The target is a putative pterin-4-alpha-carbinolamine dehydratase from Comamonadaceae. Its binding site spans a set of beta strands, the loops beside them and the end of a helix. The binder is an antibody Fv, made of heavy and light variable domains.

Target sequence: MHKLEGAALQTQLDRLPRWHFNPERHAVERRLVFSDFNAAFGFMSRVALAAEQRNHHPEWANVYNRVEIAFTTHEAGGLSLRDIEFALWVDGVASHMGA

Starting design: VH: EVQLVESGGGLVQPGGSLRLSCAASGFLFRYSEMNWVRQAPGKGLEWVGEIRVFLGRTTTHYAESVKGRFTISRDDSKNSLYLQMNSLKTEDTAVYYCARIEREEDGSGKEKLEPEPWGQGTTVTVSS VL: DIVMTQTPLSLSVTPGQPASISCKSSQSLGNSDGNFYLNWVLQKPGQSPQRLIYEVSRRDSGVPDRFSGSGSGTDFTLKISRVEAEDVGVYYCMQIKDLPTFGQGTKLEIK

A model of the two together, with the target as the first chain:
Amino acid sequence: MHKLEGAALQTQLDRLPRWHFNPERHAVERRLVFSDFNAAFGFMSRVALAAEQRNHHPEWANVYNRVEIAFTTHEAGGLSLRDIEFALWVDGVASHMGA
Amino acid sequence: EVQLVESGGGLVQPGGSLRLSCAASGFLFRYSEMNWVRQAPGKGLEWVGEIRVFLGRTTTHYAESVKGRFTISRDDSKNSLYLQMNSLKTEDTAVYYCARIEREEDGSGKEKLEPEPWGQGTTVTVSS
Amino acid sequence: DIVMTQTPLSLSVTPGQPASISCKSSQSLGNSDGNFYLNWVLQKPGQSPQRLIYEVSRRDSGVPDRFSGSGSGTDFTLKISRVEAEDVGVYYCMQIKDLPTFGQGTKLEIK
């Protein structure tokens, strides 16, 4: 797996308009706000199960109805396609849950 | 009551320094993306810079016109935002506003849950 | 930086008549799910700026329904169905897709 750089990076980031690219960490970051804690925890539970299946895990935190979530690939030294594909999947889950 | 109040403006000579403060109340400052925006006399709004906290880490970004001269900082224990302005130029003369501007979007179409206020502004005049 | 261009830069309107302000961006502010990165900010005379519209078309709290925002991609519009005296001020579009940038402003005056 390879760190995304240059034009390849920008092409993949265009698929993730709801995510912020952090160049210092070479990661994509998103803040999600749900209607309540149950919705936020449900979202996190779905992502957690998917993370185990993918053997790829986010950095994240939750306070009540807010979730901060980030993806990067330590083994690649930065953002890889694994991060992009997982973030796209997360967007789908978030959309269905009203985030 | 949701409020941002700027202070520290004044008259300063070119090459001088000035530190602006912004006191926040009525919203969750700790998790807010805070910004400085300025308005030169008779002119439009110009973004100056931002300070963002994500997963406990702080990131700042600046407009090219102020990069290297201005530094944004925050003290979450005091609900306060700061703008340190060094090497001031006559072009820096403006009213300076602090504002909460969240760039992250909730793609669900839901109403934003947190307010995004602007302060009343503080005037900085850079003149000999 | 994403350049925001407003037209007109000045607008004089008879009370009760409609007004329309155009805002164009140098890059698309939308995605496959819609447009989220365009706000409108109003600065009334002698006052600080305040957000009027967010996410292209959503009115902020307390904003009358005579204000409406629309648009997609690079073309956005703010409309006032019936201008009132309290609507005077300068209207700015602002993009937040990248580091924030503002249009030049549109000054609305009552004729």

All structures and outcomes here are computed predictions, and none is measured in a lab. Numbering runs sequentially along each chain rather than by an antibody scheme. Binder residues are marked heavy or light, and residues with no chain label belong to the target.

At the start, heavy CDR2 lies against the strands around target R31 and E68, heavy CDR3 reaches the target's C-terminus, and light CDR1 meets target P17 and R18. Each trial mutates the reference, meaning the best design so far, and is judged against it.

Trial 1, heavy G107V, is expected to leave affinity about the same. The glycine in CDR3 only grazes target R18, whereas the valine rests against A99 in a shifted pose. Heavy E105 gains a salt bridge to R18 while light N31 leaves P17, so the changes may cancel. The starting design remains the reference.

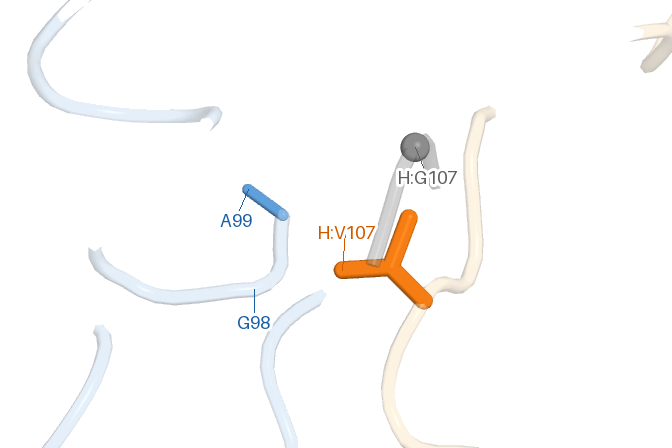
Heavy G107V near target G98 and A99, with the old binder laid onto the new pose, the old side chain gray, the new one orange and target residues blue. Here and below, any dashes link polar atoms that lie close in one sampled model; the text counts only contacts that most of the models share.

In trial 2, heavy D106S is expected to enhance affinity greatly. Neither side chain does more than brush the target, but the pose moves: heavy E104 now lies against V33 and takes over from heavy E114 in pairing with R66. Removing a charge from this acidic loop may let it settle more favorably. This variant becomes the reference.

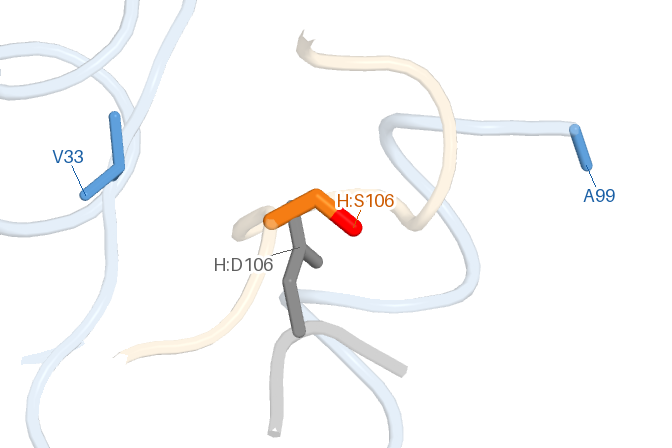
Heavy D106S beside target V33 and A99.

Trial 3 combines heavy E102K with light G30T, and a large reduction in affinity is predicted. The glutamate forms a salt bridge with target R31, but the lysine finds no lasting partner. Light position 30 has no stable contact either way, which makes charge reversal near an arginine the likelier cause. Neither mutation is kept.

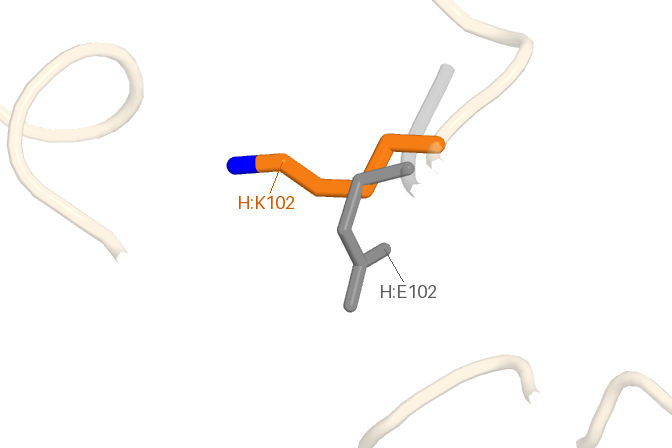
Heavy E102K, with the old binder laid onto the new pose and no target residue close enough to draw.

Heavy L55N, E105V and L113F make up trial 4 and are expected to reduce affinity. Heavy N55 trades much of the leucine's packing for hydrogen bonds to the target backbone. Heavy V105 loses the glutamate's salt bridge to R30 and its backbone pairing with R31 and V33. Heavy F113 extends beyond V33 to F34 and S35, apparently without compensating. The reference stands.

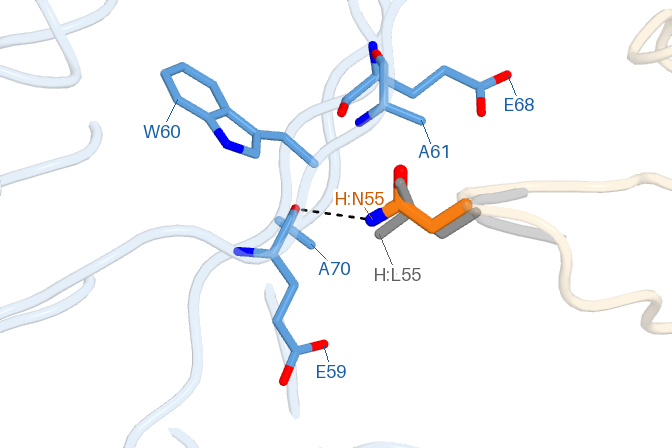
Heavy L55N among target E59, W60, A61, E68 and A70.

Trial 5 pairs heavy L113W with light N31T, and affinity is expected to fall. The tryptophan touches target S35 instead of V33, and the threonine firms up a faint contact with P17. Meanwhile heavy E104 loses V33 and R66, suggesting that the bulky ring disturbs CDR3. Both mutations are set aside.

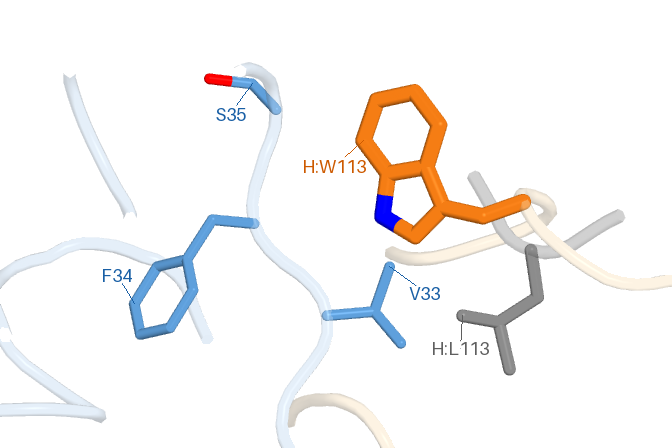
Heavy L113W with target V33, F34 and S35.

For trial 6, heavy E104R and S108R are expected to reduce affinity sharply. Heavy position 104 gives up its packing against R31 and V33 and its salt bridge to R66. Heavy position 108 leaves M97 and puts a positive charge near R18. The pose shifts, plausibly because the new arginines are repelled by the target's own. The reference is unchanged.

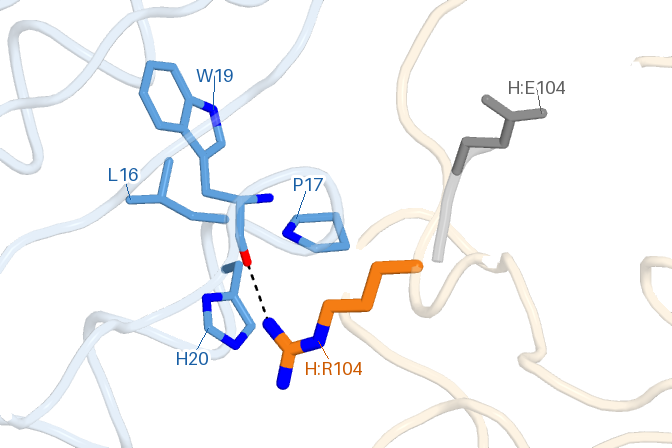
Heavy E104R near target L16, P17, W19 and H20, with the old binder laid onto the new pose.

Trial 7, heavy F54G with light K97M, brings a large predicted loss of affinity. In the reference, the phenylalanine covers target E29, R30, E68 and I69, while the lysine only skims H20. The variant cannot be placed reliably on the target, so its contacts are unknown, though losing the ring is the natural suspect. It is dropped.

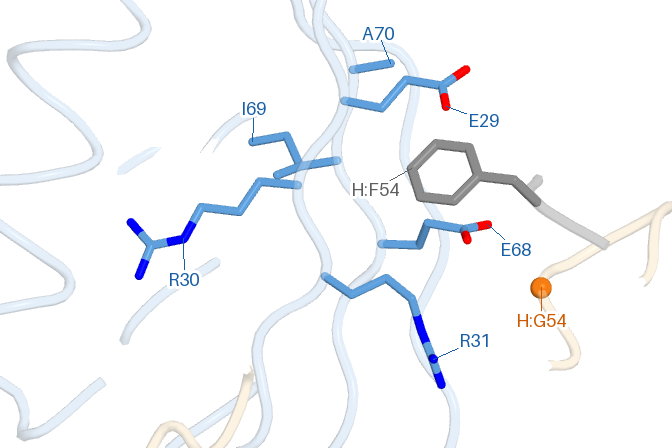
Heavy F54G with target E29, R30, R31, E68, I69 and A70.

In trial 8, heavy E111A alone is expected to reduce affinity. The glutamate lies along target V33, F34 and S35, but alanine reaches only F34, and heavy E105 loses its backbone bond to R31. The longer side chain seems to help seat the loop here, even without a salt bridge. The reference keeps its glutamate.

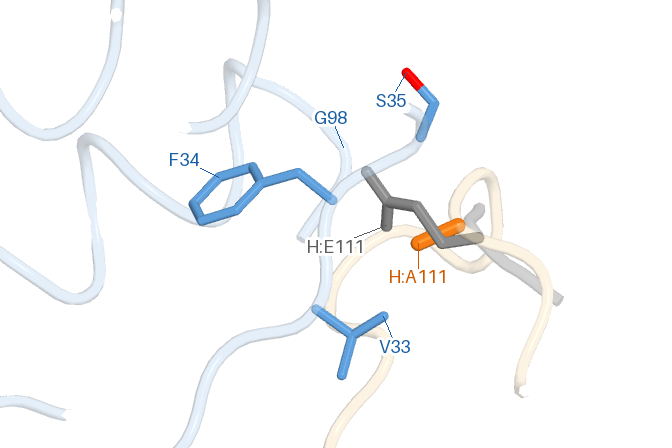
Heavy E111A beside target V33, F34, S35 and G98.

Trial 9 joins heavy E33D, G107V and E111A, which together are expected to enhance affinity. Heavy D33 packs less but keeps the salt bridge to R31, and heavy A111 retains F34 and S35 while losing V33. Heavy V107 preserves the glycine's backbone bond to V33 and adds nonpolar contact with L32 and F34. That packing may explain the gain, although no variant isolates it on this reference. The same valine sits elsewhere in trial 1, a reminder that context matters. All three mutations carry forward.

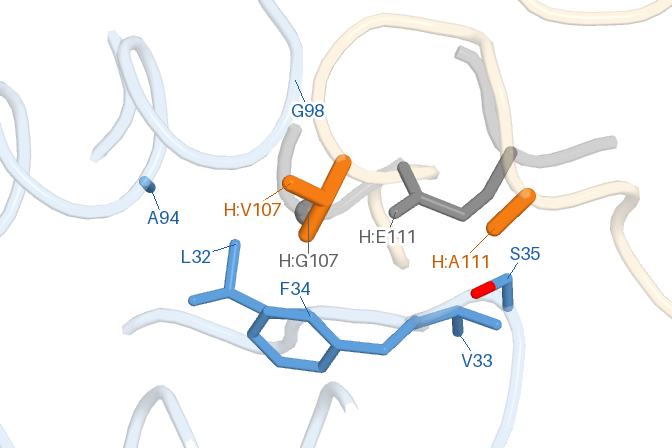
Heavy G107V and E111A with target L32, V33, F34, S35, A94 and G98.

With heavy L55W, heavy V107R and light Y37N, trial 10 is expected to reduce affinity greatly. The tryptophan keeps the leucine's contacts, and the asparagine loses only glancing ones with P17 and H20. Heavy R107, however, abandons L32, F34 and the backbone bond to V33 as the pose shifts. A long, charged side chain probably suits that nonpolar patch poorly. None is retained.

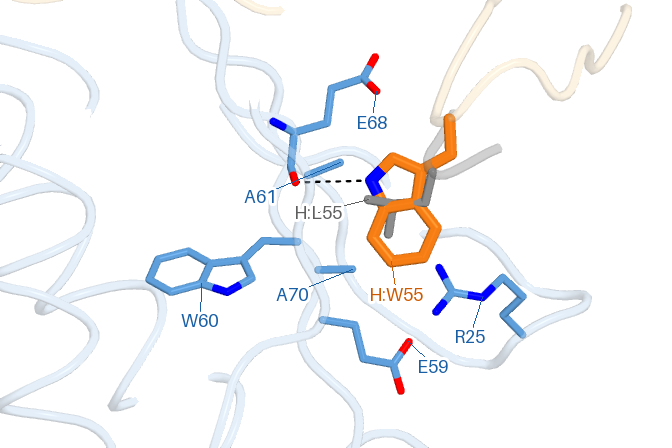
Heavy L55W among target R25, E59, W60, A61, E68 and A70.

Trial 11 introduces heavy E104V and light G34V, and enhanced affinity is expected. Heavy V104 gives up the salt bridge to R66 but adds L32 to its contacts with R31 and V33. Light V34 settles against P17 and R18, where glycine has no lasting contact. Added packing from either or both valines appears to outweigh the lost charge pairing, including that of heavy E102 with R31. This is the new reference.

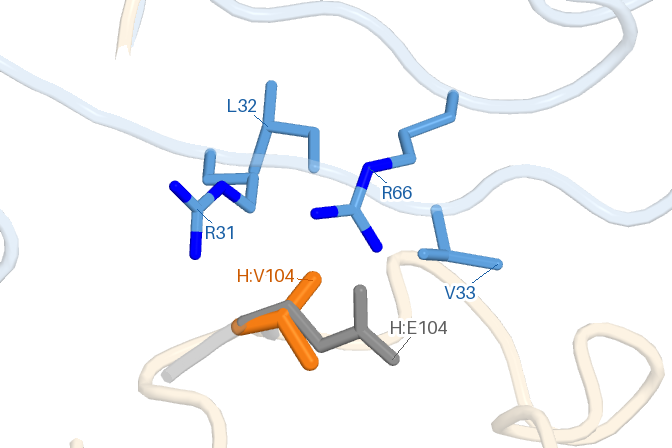
Heavy E104V with target R31, L32, V33 and R66.

Heavy Y31I and light P100I, in trial 12, make little difference to predicted affinity. Heavy I31 touches target V63 as the tyrosine does, keeps the backbone hydrogen bond to R66 and also leans on that arginine. Light position 100 stays off the target. With the existing contacts preserved and no clear gain, the reference holds.

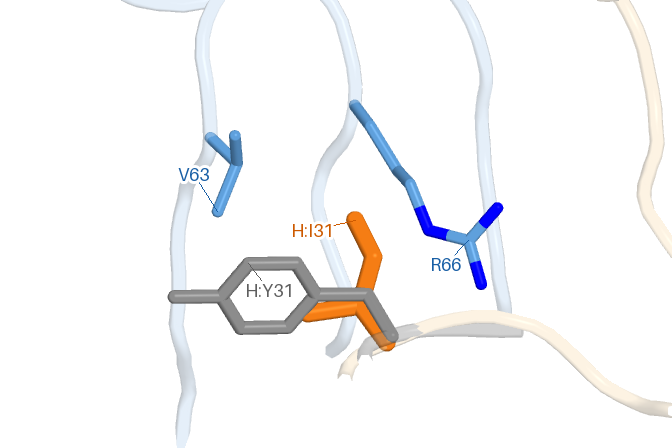
Heavy Y31I next to target V63 and R66.

Trial 13 makes heavy F54K, E105D and A111Q, and affinity is expected to drop steeply. Heavy K54 forms a salt bridge with E29 but forfeits the ring's contacts with R30, E68 and I69. The shorter heavy D105 keeps R30 and its backbone pairing, yet loses R18 and L32. Heavy Q111 swaps V33 for S35. The missing ring echoes trial 7, though the other mutations may contribute. All are discarded.

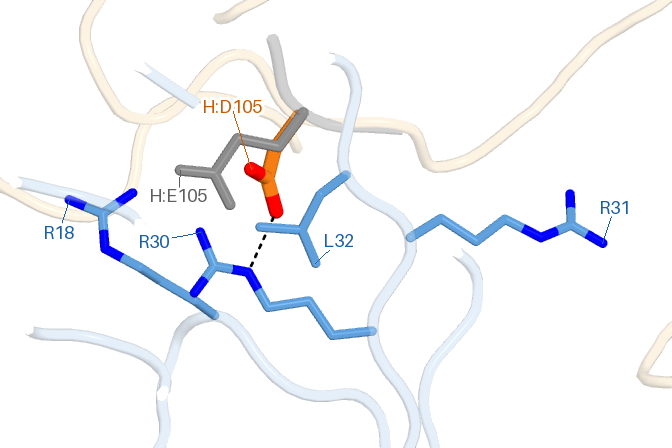
Heavy E105D with target R18, R30, R31 and L32.

In trial 14, light Y37W leaves expected affinity essentially level. The tyrosine's hydrogen bond to the backbone of target P17 disappears, and the tryptophan merely brushes P17 and R18. Either that bond matters little, or new contact between heavy F54 and A70 offsets it. The tyrosine stays.

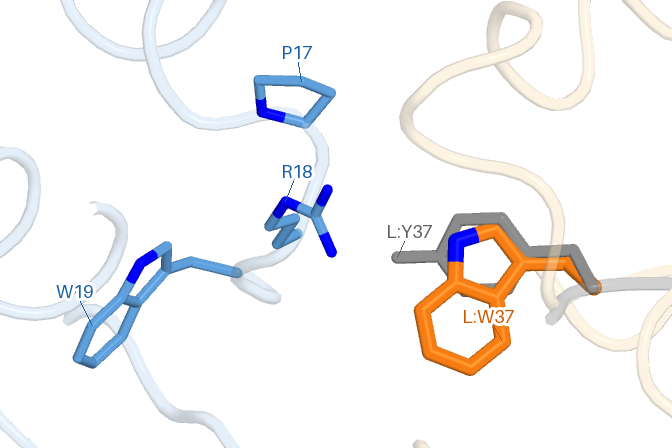
Light Y37W near target P17, R18 and W19.

Light D33Q, trial 15, is not expected to change affinity appreciably. Both residues hydrogen-bond to target R18 through their own backbone, which may be why the side-chain charge makes little difference. The reference carries on.

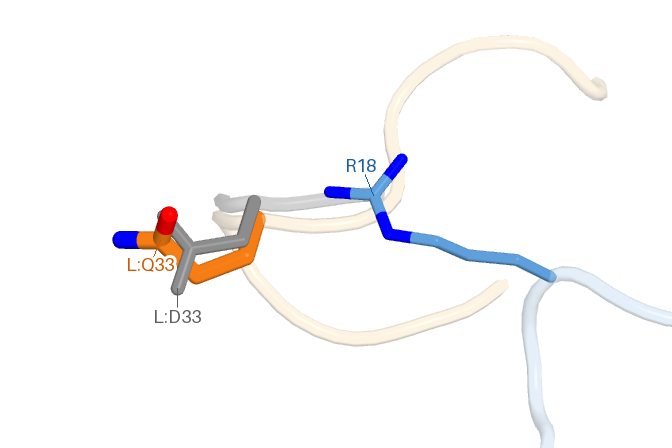
Light D33Q beside target R18.

Trial 16, heavy D33A, is expected to reduce affinity. Alanine cannot replace the aspartate's salt bridge to target R31 and makes no stable contact. Heavy E102 picks up R31, but that seems an incomplete substitute. The mutation is not kept.

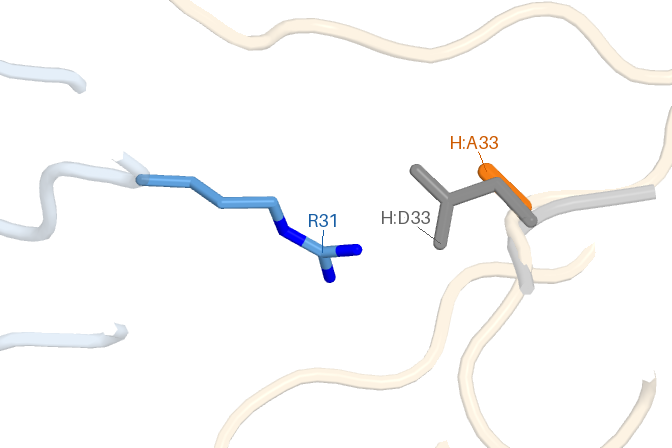
Heavy D33A beside target R31.

The best design overall comes from trial 11 and carries heavy E33D, E104V, D106S, G107V and E111A, plus light G34V. Its interface is modelled confidently, and its affinity is expected to be much higher than that of the start.

Final design: VH: EVQLVESGGGLVQPGGSLRLSCAASGFLFRYSDMNWVRQAPGKGLEWVGEIRVFLGRTTTHYAESVKGRFTISRDDSKNSLYLQMNSLKTEDTAVYYCARIERVESVSGKAKLEPEPWGQGTTVTVSS VL: DIVMTQTPLSLSVTPGQPASISCKSSQSLGNSDVNFYLNWVLQKPGQSPQRLIYEVSRRDSGVPDRFSGSGSGTDFTLKISRVEAEDVGVYYCMQIKDLPTFGQGTKLEIK

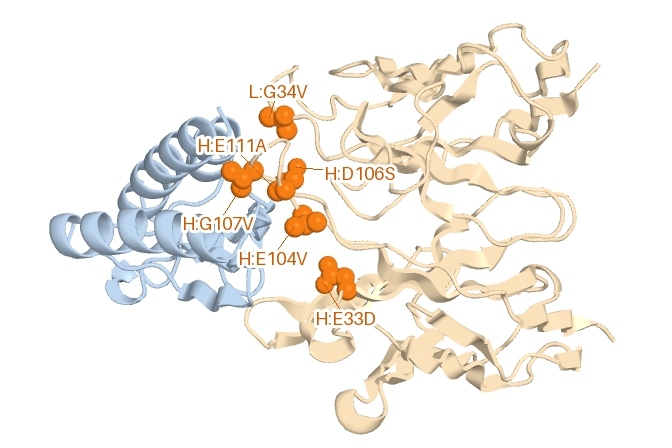
The whole final complex, with the target pale blue, the binder pale orange and side chains that differ from the start as orange spheres.

Against this target, the predictions favor nonpolar packing combined with well-placed acids. In CDR2, they favor an aromatic ring at heavy 54, spanning target E29, R30, E68 and I69, and leucine at heavy 55 against E59 through A61. In CDR3, the backbones of heavy 105 and 107 pair with the target strand from R31 to V33, while valines at heavy 104 and 107 cover L32 and its neighbors. Serine is strongly preferred to aspartate at heavy 106, and valine at light 34 extends the packing to P17 and R18.

Acids are favored where they meet a target arginine: heavy D33 with R31, heavy E105 with R18 and R30, and heavy E102 with R66 in the final design. The predictions argue against positive charges at heavy 102, 104, 107 and 108, removal of the heavy F54 ring, and large aromatics at heavy 113. Those warnings come from combined mutations, so each is less certain than the single-mutation evidence for serine at heavy 106 and an acid at heavy 33.